# Designing a minibinder for a sigma-70 factor

How can a small protein cover two separate oily patches, each bordered by charged side chains? That is the problem posed by this mostly helical site on an RNA polymerase sigma-70 factor from Flavobacteriaceae.

Target sequence: MTDENIITRILEHNETQYFEIIYDRYSKHIYNKCFSFVKNEDEAKDLTQDIFLKLYLKLSSFKGKSKFSTWVYSFTYNYCINYVNRNAKRKYEMRLNENFDIQNYGETIDSSESLQLKAEEELVKAIKKLPIKDRIILELKYQKNLTIKAIETELGLGASAVKMRIKRAKARLAENYVAAV

Starting binder, 75 residues: MSSSSLSSEEIEEYIEILADEIASSDNEEELFERVADRLSERQLIELIRYLSRRTGRPDGRFFRFYFRALSRFRR

The two are predicted to dock like this:
Amino acid sequence: MTDENIITRILEHNETQYFEIIYDRYSKHIYNKCFSFVKNEDEAKDLTQDIFLKLYLKLSSFKGKSKFSTWVYSFTYNYCINYVNRNAKRKYEMRLNENFDIQNYGETIDSSESLQLKAEEELVKAIKKLPIKDRIILELKYQKNLTIKAIETELGLGASAVKMRIKRAKARLAENYVAAV
Amino acid sequence: MSSSSLSSEEIEEYIEILADEIASSDNEEELFERVADRLSERQLIELIRYLSRRTGRPDGRFFRFYFRALSRFRR
């Protein structure tokens, strides 16, 4: 099955599982390219996955004027260049502006901002429905990154109680979110 | 009003919490689809990142469920 046939099946028939063949064909080359830019195994793995996600999202941009392999390699190179440039700029700005709000820096880029704000409002509603005790234990676990043992000490609870409260709080957040209108 | 809301970083950490719940759910596929349907493109990519980090290689869920959920954003 050629790359072009696979793309046709995905775009025209929504047979998205066939993208795994594209992944298997290109993942090693893309990883090696990413590694040459970042020199870090875990970062190269994350970047490789990001490239495949973006490649998939941009798949209809492939017009067939060249081999798909040529398009993939060009896409990969451009993504890696932009990634390194963004990271170098961000590190430089952080060094110059210790109190700089990185969040505000990223907001200049897209028309999807209104959709993101709408999605944020829905998630915020689900968070606000949580009992305060549930929010506190999730914040300790995920925001403060405390170990279970540290949470035991903080709340005066045993390990089983901490684990069960975290489990219940996560389930309640998900329930509140999927039930939200 | 919006100034009293959670920061983007705080909201992103709740995406991680949703990912953890999906990964441990008895109904992982169903819960993923219900959560993913409500997320923005950026949030969905972040959810997929968290879910995929639990495996060393993308698996059948990655290509069947995650990419299908991304299809509404494909351009």

All structures and binding effects here are computed predictions, not experimental measurements. Each step makes replacements in the parent, the best binder so far.

## Step 1: R38V and S71R

Binder R38, in helix 2, forms a salt bridge with target E122 and hydrogen bonds with Y177 and A180. S71, in helix 4, hydrogen-bonds to target Y56. If we make R38V and S71R, do we lose affinity?

Prediction: Yes, affinity falls sharply. No reliable bound arrangement emerges. Valine's lack of polar reach or arginine's bulk could be responsible.

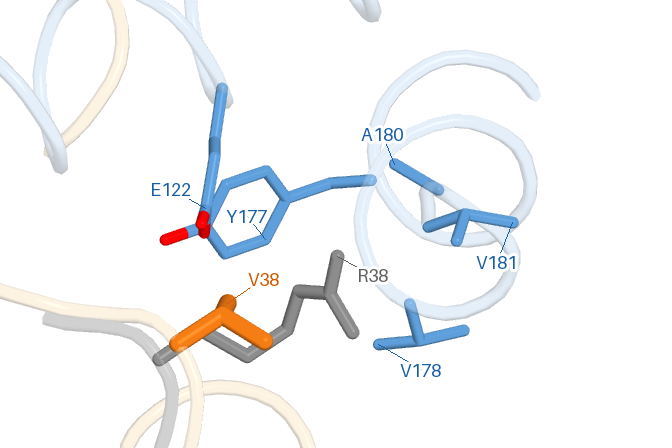
R38V overlaid on the parent's pose near target E122, Y177 and A180, with the old side chain gray, the new orange and target residues blue. Only one of the repeated predictions is pictured each time, with dashes for its possible hydrogen bonds; the text counts only contacts that most of the models share.

## Step 2: R38K and F67Y

Binder R38 bridges to target E122, while F67, in helix 4, rests against target F19, L53 and Y56. True or false: the R38K, F67Y variant binds less tightly than the parent.

Prediction: False; it binds more tightly and becomes the parent. K38 gives up the salt bridge but holds target Y177 and A180 and adds V178. Y67 keeps phenylalanine's contacts. Both may refine the fit, though neither is tested alone.

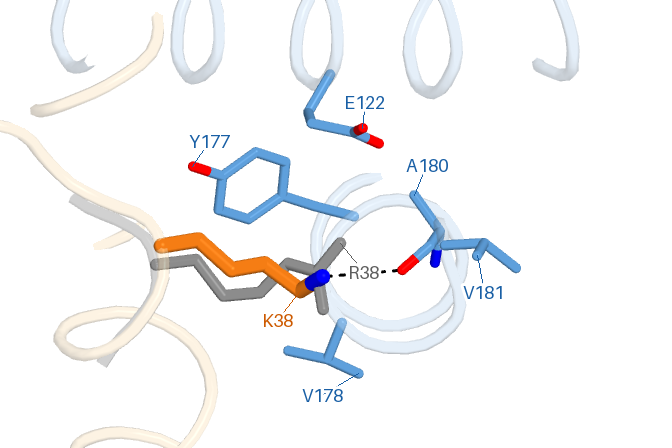
R38K beside target E122, Y177, V178 and A180.

## Step 3: E21W and L70F

Binder E21, in helix 1, lies against target K170, A171 and A174. L70, in helix 4, meets target Y56 and L57. Is the E21W, L70F variant a tighter or a looser binder?

Prediction: Much looser. Its placement is uncertain, and either larger ring may be hard to accommodate.

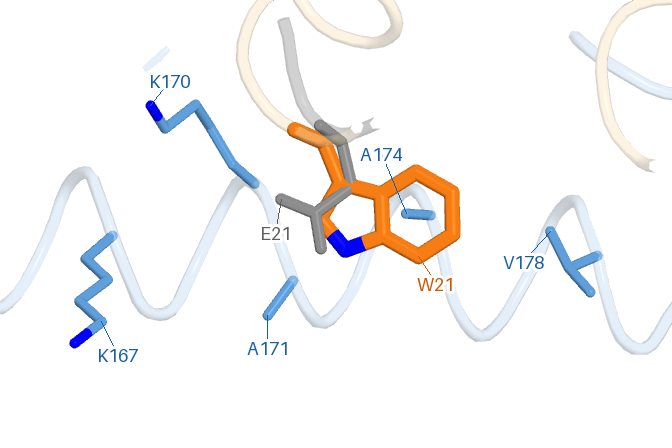
E21W beside target K170, A171 and A174.

## Step 4: L18F and S71T

Binder L18, in helix 1, nestles among target L173, A174 and Y177. S71 hydrogen-bonds to target N14 and Y56. Is binding enhanced by L18F with S71T?

Prediction: No, greatly diminished. The complex is poorly defined. Phenylalanine may overfill leucine's space, or threonine's methyl may disturb the hydrogen bonds.

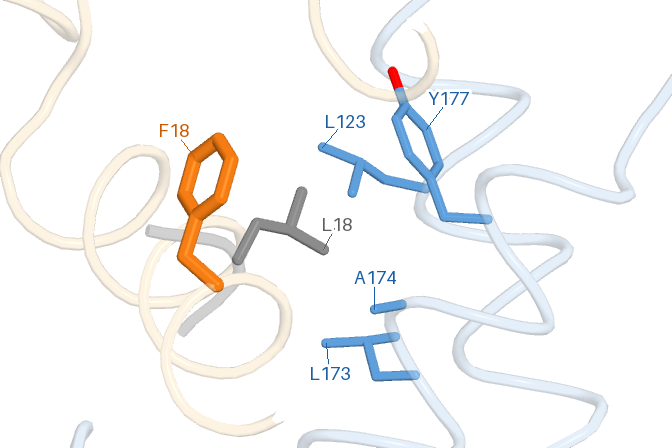
L18F overlaid on the parent's pose near target L173, A174 and Y177.

## Step 5: E41D and F63N

Binder E41, in helix 3, only grazes target L57. F63, in helix 4, presses against target F19, E20 and Y23. Is E41D with F63N an upgrade?

Prediction: No, a steep downgrade. No convincing docking remains. Lost aromatic packing seems the likelier cause, since asparagine is small and polar.

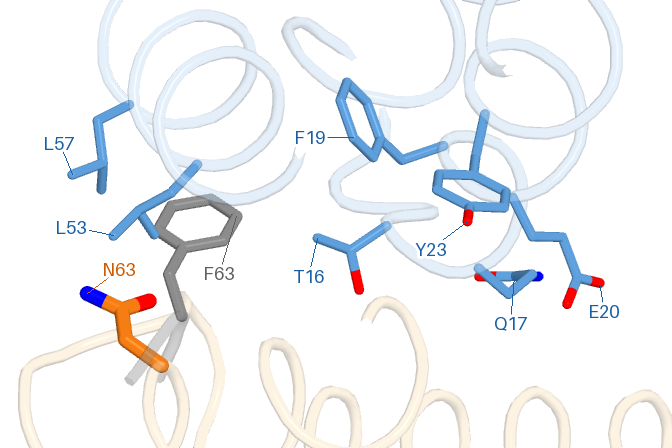
F63N beside target F19, E20 and Y23.

## Step 6: K38I and R42Q

Binder K38 touches target Y177 and V178 and hydrogen-bonds to the A180 backbone. R42, in helix 3, brushes target E107. Compared with the parent, has the K38I, R42Q version improved binding?

Prediction: No, binding declines greatly. I38 retains only packing with target Y177, Q42 meets target L115, and binder D20 loses its hydrogen bond to target Y142. Isoleucine's side chain cannot donate a hydrogen bond, which plausibly contributes.

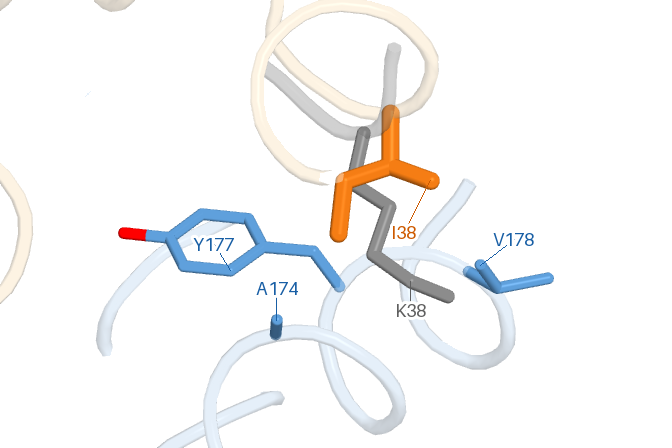
K38I near target Y177 and V178, with the parent overlaid on the new pose.

## Step 7: R57F and R68V

Binder R57, in a loop, pairs with target D24. R68, in helix 4, leans on target T16. Do R57F and R68V cost us affinity?

Prediction: Yes, a great deal. The binder finds no dependable position. Removing two positive charges may weaken its attraction to this acidic region.

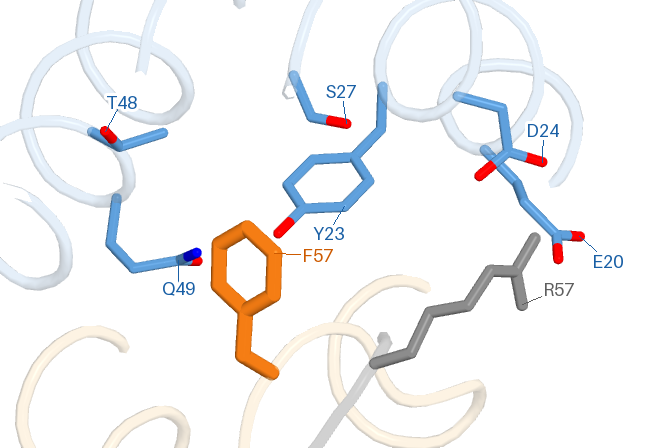
R57F overlaid on the parent's pose near target E20, Y23 and D24.

## Step 8: Y67V and R74M

Binder Y67 covers target F19, L53 and Y56. R74, in the tail, touches target L11, Y56 and L57 and hydrogen-bonds to Y56. True or false: Y67V with R74M weakens binding.

Prediction: True, by a wide margin. New contacts cannot be assigned with confidence. Losing the broad ring, arginine's polar tip or both may explain it.

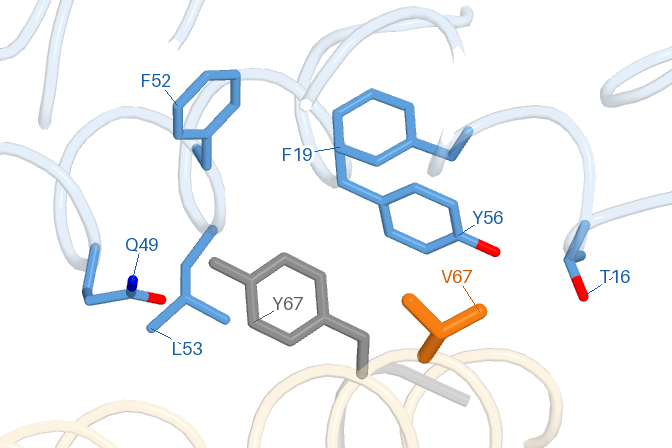
Y67V beside target F19, L53 and Y56.

## Step 9: S3L and R49Y

Binder S3, in the opening loop, skims target V124 and K128. R49, in helix 3, forms a salt bridge with target D50. Do S3L and R49Y make a tighter or a looser binder?

Prediction: Far looser. The binding geometry is unresolved. Loss of the charge pair is the stronger suspect, as S3 makes so little contact.

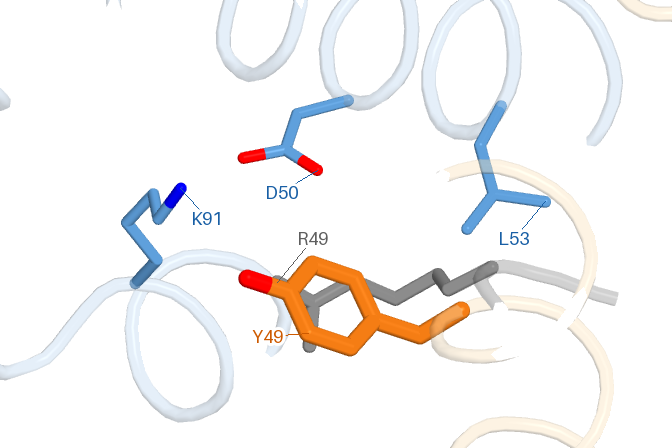
R49Y beside target D50 and L53.

## Step 10: E21H and L39M

Binder E21 sits against target K170, A171 and A174. L39, in the loop after helix 2, touches target Y177. Do E21H and L39M enhance binding?

Prediction: Yes, greatly, and this variant becomes the parent. Both residues keep the same partners, while binder S40 gains a hydrogen bond to target E120 and packing shifts around binder L6 and I11. A compact ring and a flexible methionine may seat the binder better, but their shares cannot be separated.

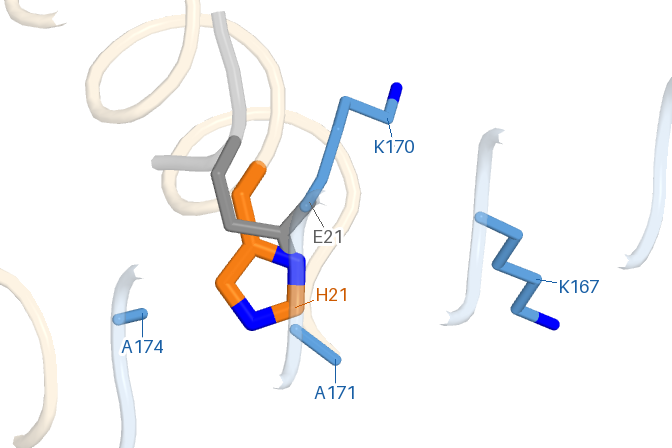
E21H beside target K170, A171 and A174.

## Step 11: E13Y and H21W

In binder helix 1, E13 touches target Q143, and H21 touches target K170, A171 and A174. Is E13Y with H21W an upgrade?

Prediction: No, a downgrade. Y13 adds target E139 and Y142, and W21 keeps histidine's partners, so the contacts do not explain the decline.

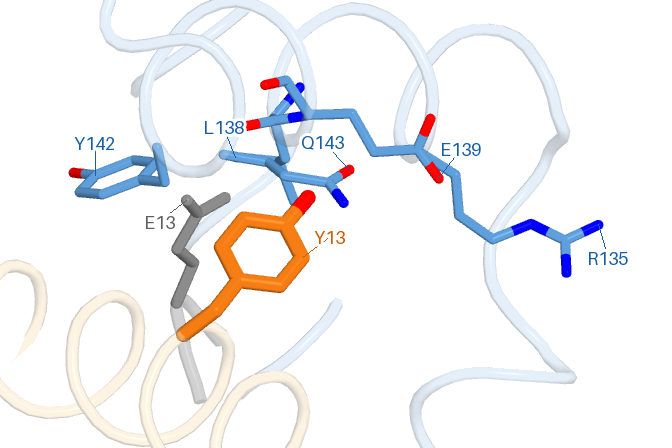
E13Y beside target E139, Y142 and Q143.

## Step 12: S3L and E28R

Neither binder S3 nor E28, in helix 2, contacts the target consistently. Does the S3L, E28R version improve on the parent's binding?

Prediction: No, binding is on a par, and the parent stays. Neither new residue engages the target steadily, which probably explains the tie despite some shifted contacts around binder residues 57 to 63.

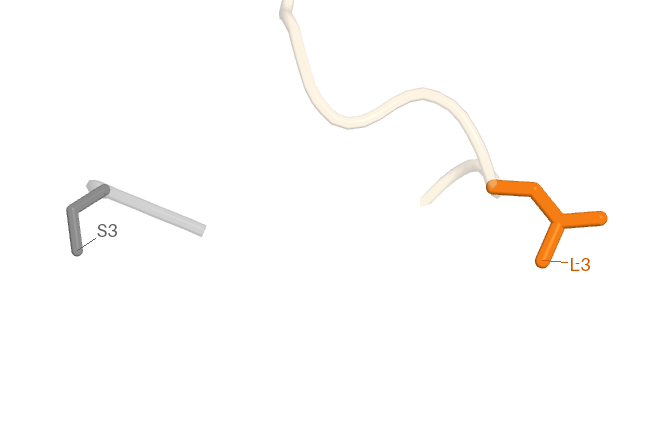
S3L with the parent overlaid on the new pose and no target residue near enough to draw.

## Step 13: V35I and S52A

Binder V35, in helix 2, rests on target Y177. S52, in helix 3, meets target Q49. If we make V35I and S52A, do we lose affinity?

Prediction: No, affinity is roughly kept, though neither replacement is carried forward. Both contacts persist, suggesting room for an extra carbon at 35 and little need for the hydroxyl at 52.

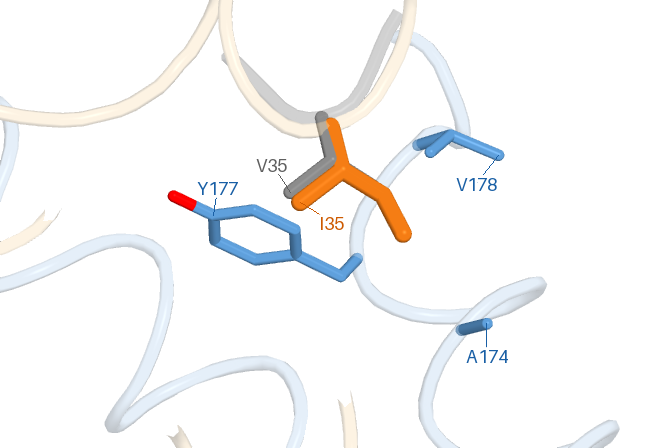
V35I beside target A174, Y177 and V178.

## Step 14: R68T and L70I

Binder R68 contacts target T16, and L70 contacts target Y56 and L57. True or false: the R68T, L70I variant binds less tightly.

Prediction: False; binding is roughly equal, and the parent is retained. T68 scarcely reaches target T16, while I70 adds target L53 and binder E41 pairs with target K54. Small gains and losses may cancel.

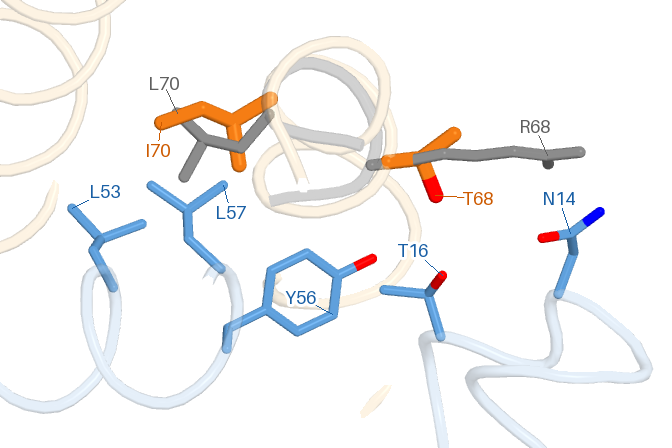
L70I and R68T beside target T16, L53, Y56 and L57.

## Step 15: I17V and R64M

Binder I17, in helix 1, fits among target L138, Y142, K170 and L173. R64, in helix 4, touches target Q17. Is the I17V, R64M variant tighter or looser?

Prediction: Neither; affinity about matches the parent, which stays. Both residues keep their partners, so somewhat smaller nonpolar side chains appear sufficient.

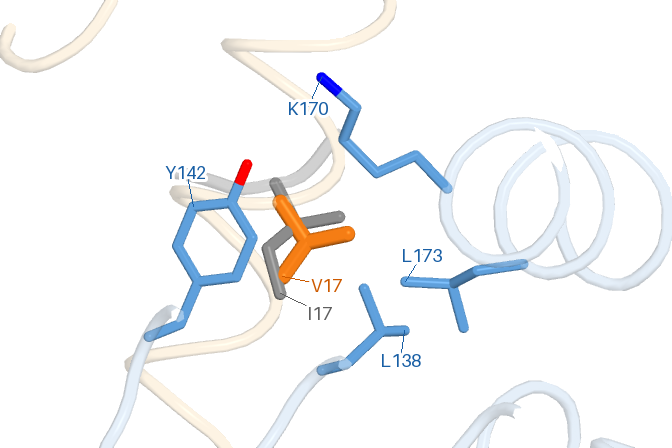
I17V among target L138, Y142, K170 and L173.

## Step 16: R34K and V35A

In binder helix 2, R34 lies against target V178, and V35 against target Y177. Is binding enhanced by R34K with V35A?

Prediction: No, diminished. Both contacts survive, but binder K38 loses its backbone hydrogen bond to target Y177, and binder Y67 loses target F52. Alanine may support Y177 less well than valine or isoleucine, although R34K could also contribute.

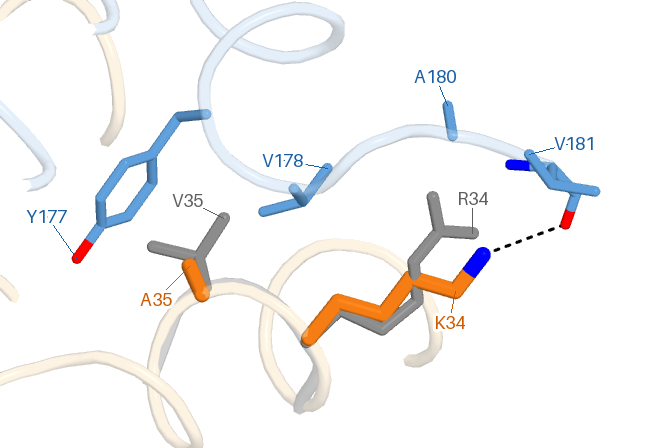
V35A and R34K beside target Y177 and V178.

## Which design comes out best?

The step 10 design, carrying E21H, R38K, L39M and F67Y, is predicted to bind far better than the start, with a confidently modelled interface.

Final sequence: MSSSSLSSEEIEEYIEILADHIASSDNEEELFERVADKMSERQLIELIRYLSRRTGRPDGRFFRFYYRALSRFRR

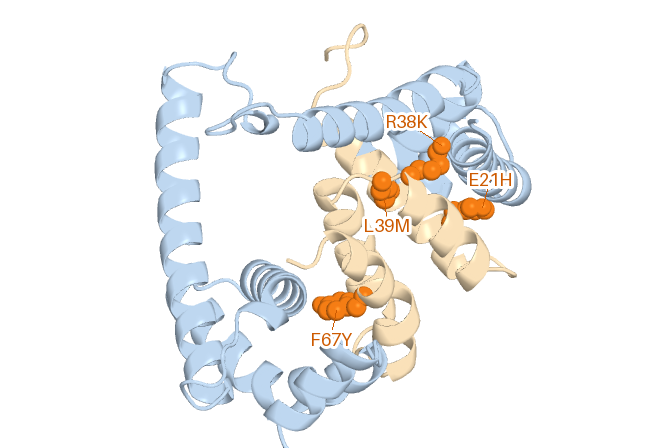
The final complex, with the target pale blue, the binder pale orange and the replaced side chains as orange spheres.

## What does this target want from a binder?

Because replacements come in pairs, preferences at single positions are inferences.

At the patch around target Y142, L173 and Y177, the predictions favor aliphatic binder residues: isoleucine or valine at 17 and 35, and leucine at 18. They also favor H21 together with M39, and a long, positive hydrogen-bond donor such as lysine at 38.

At the patch around target F19, L53 and Y56, they favor aromatic rings at binder 63 and 67, leucine or isoleucine at 70, and S71 and R74 as hydrogen-bond partners for target Y56. Binder R49 and R57, near the acidic border, appear worth keeping.

Binder positions 3, 28, 52, 64 and 68 tolerate some change. The predictions argue against valine or isoleucine at 38, stripping the aromatic rings, shrinking 35 to alanine, placing tryptophan at 21, or adding bulk at 18 or 71.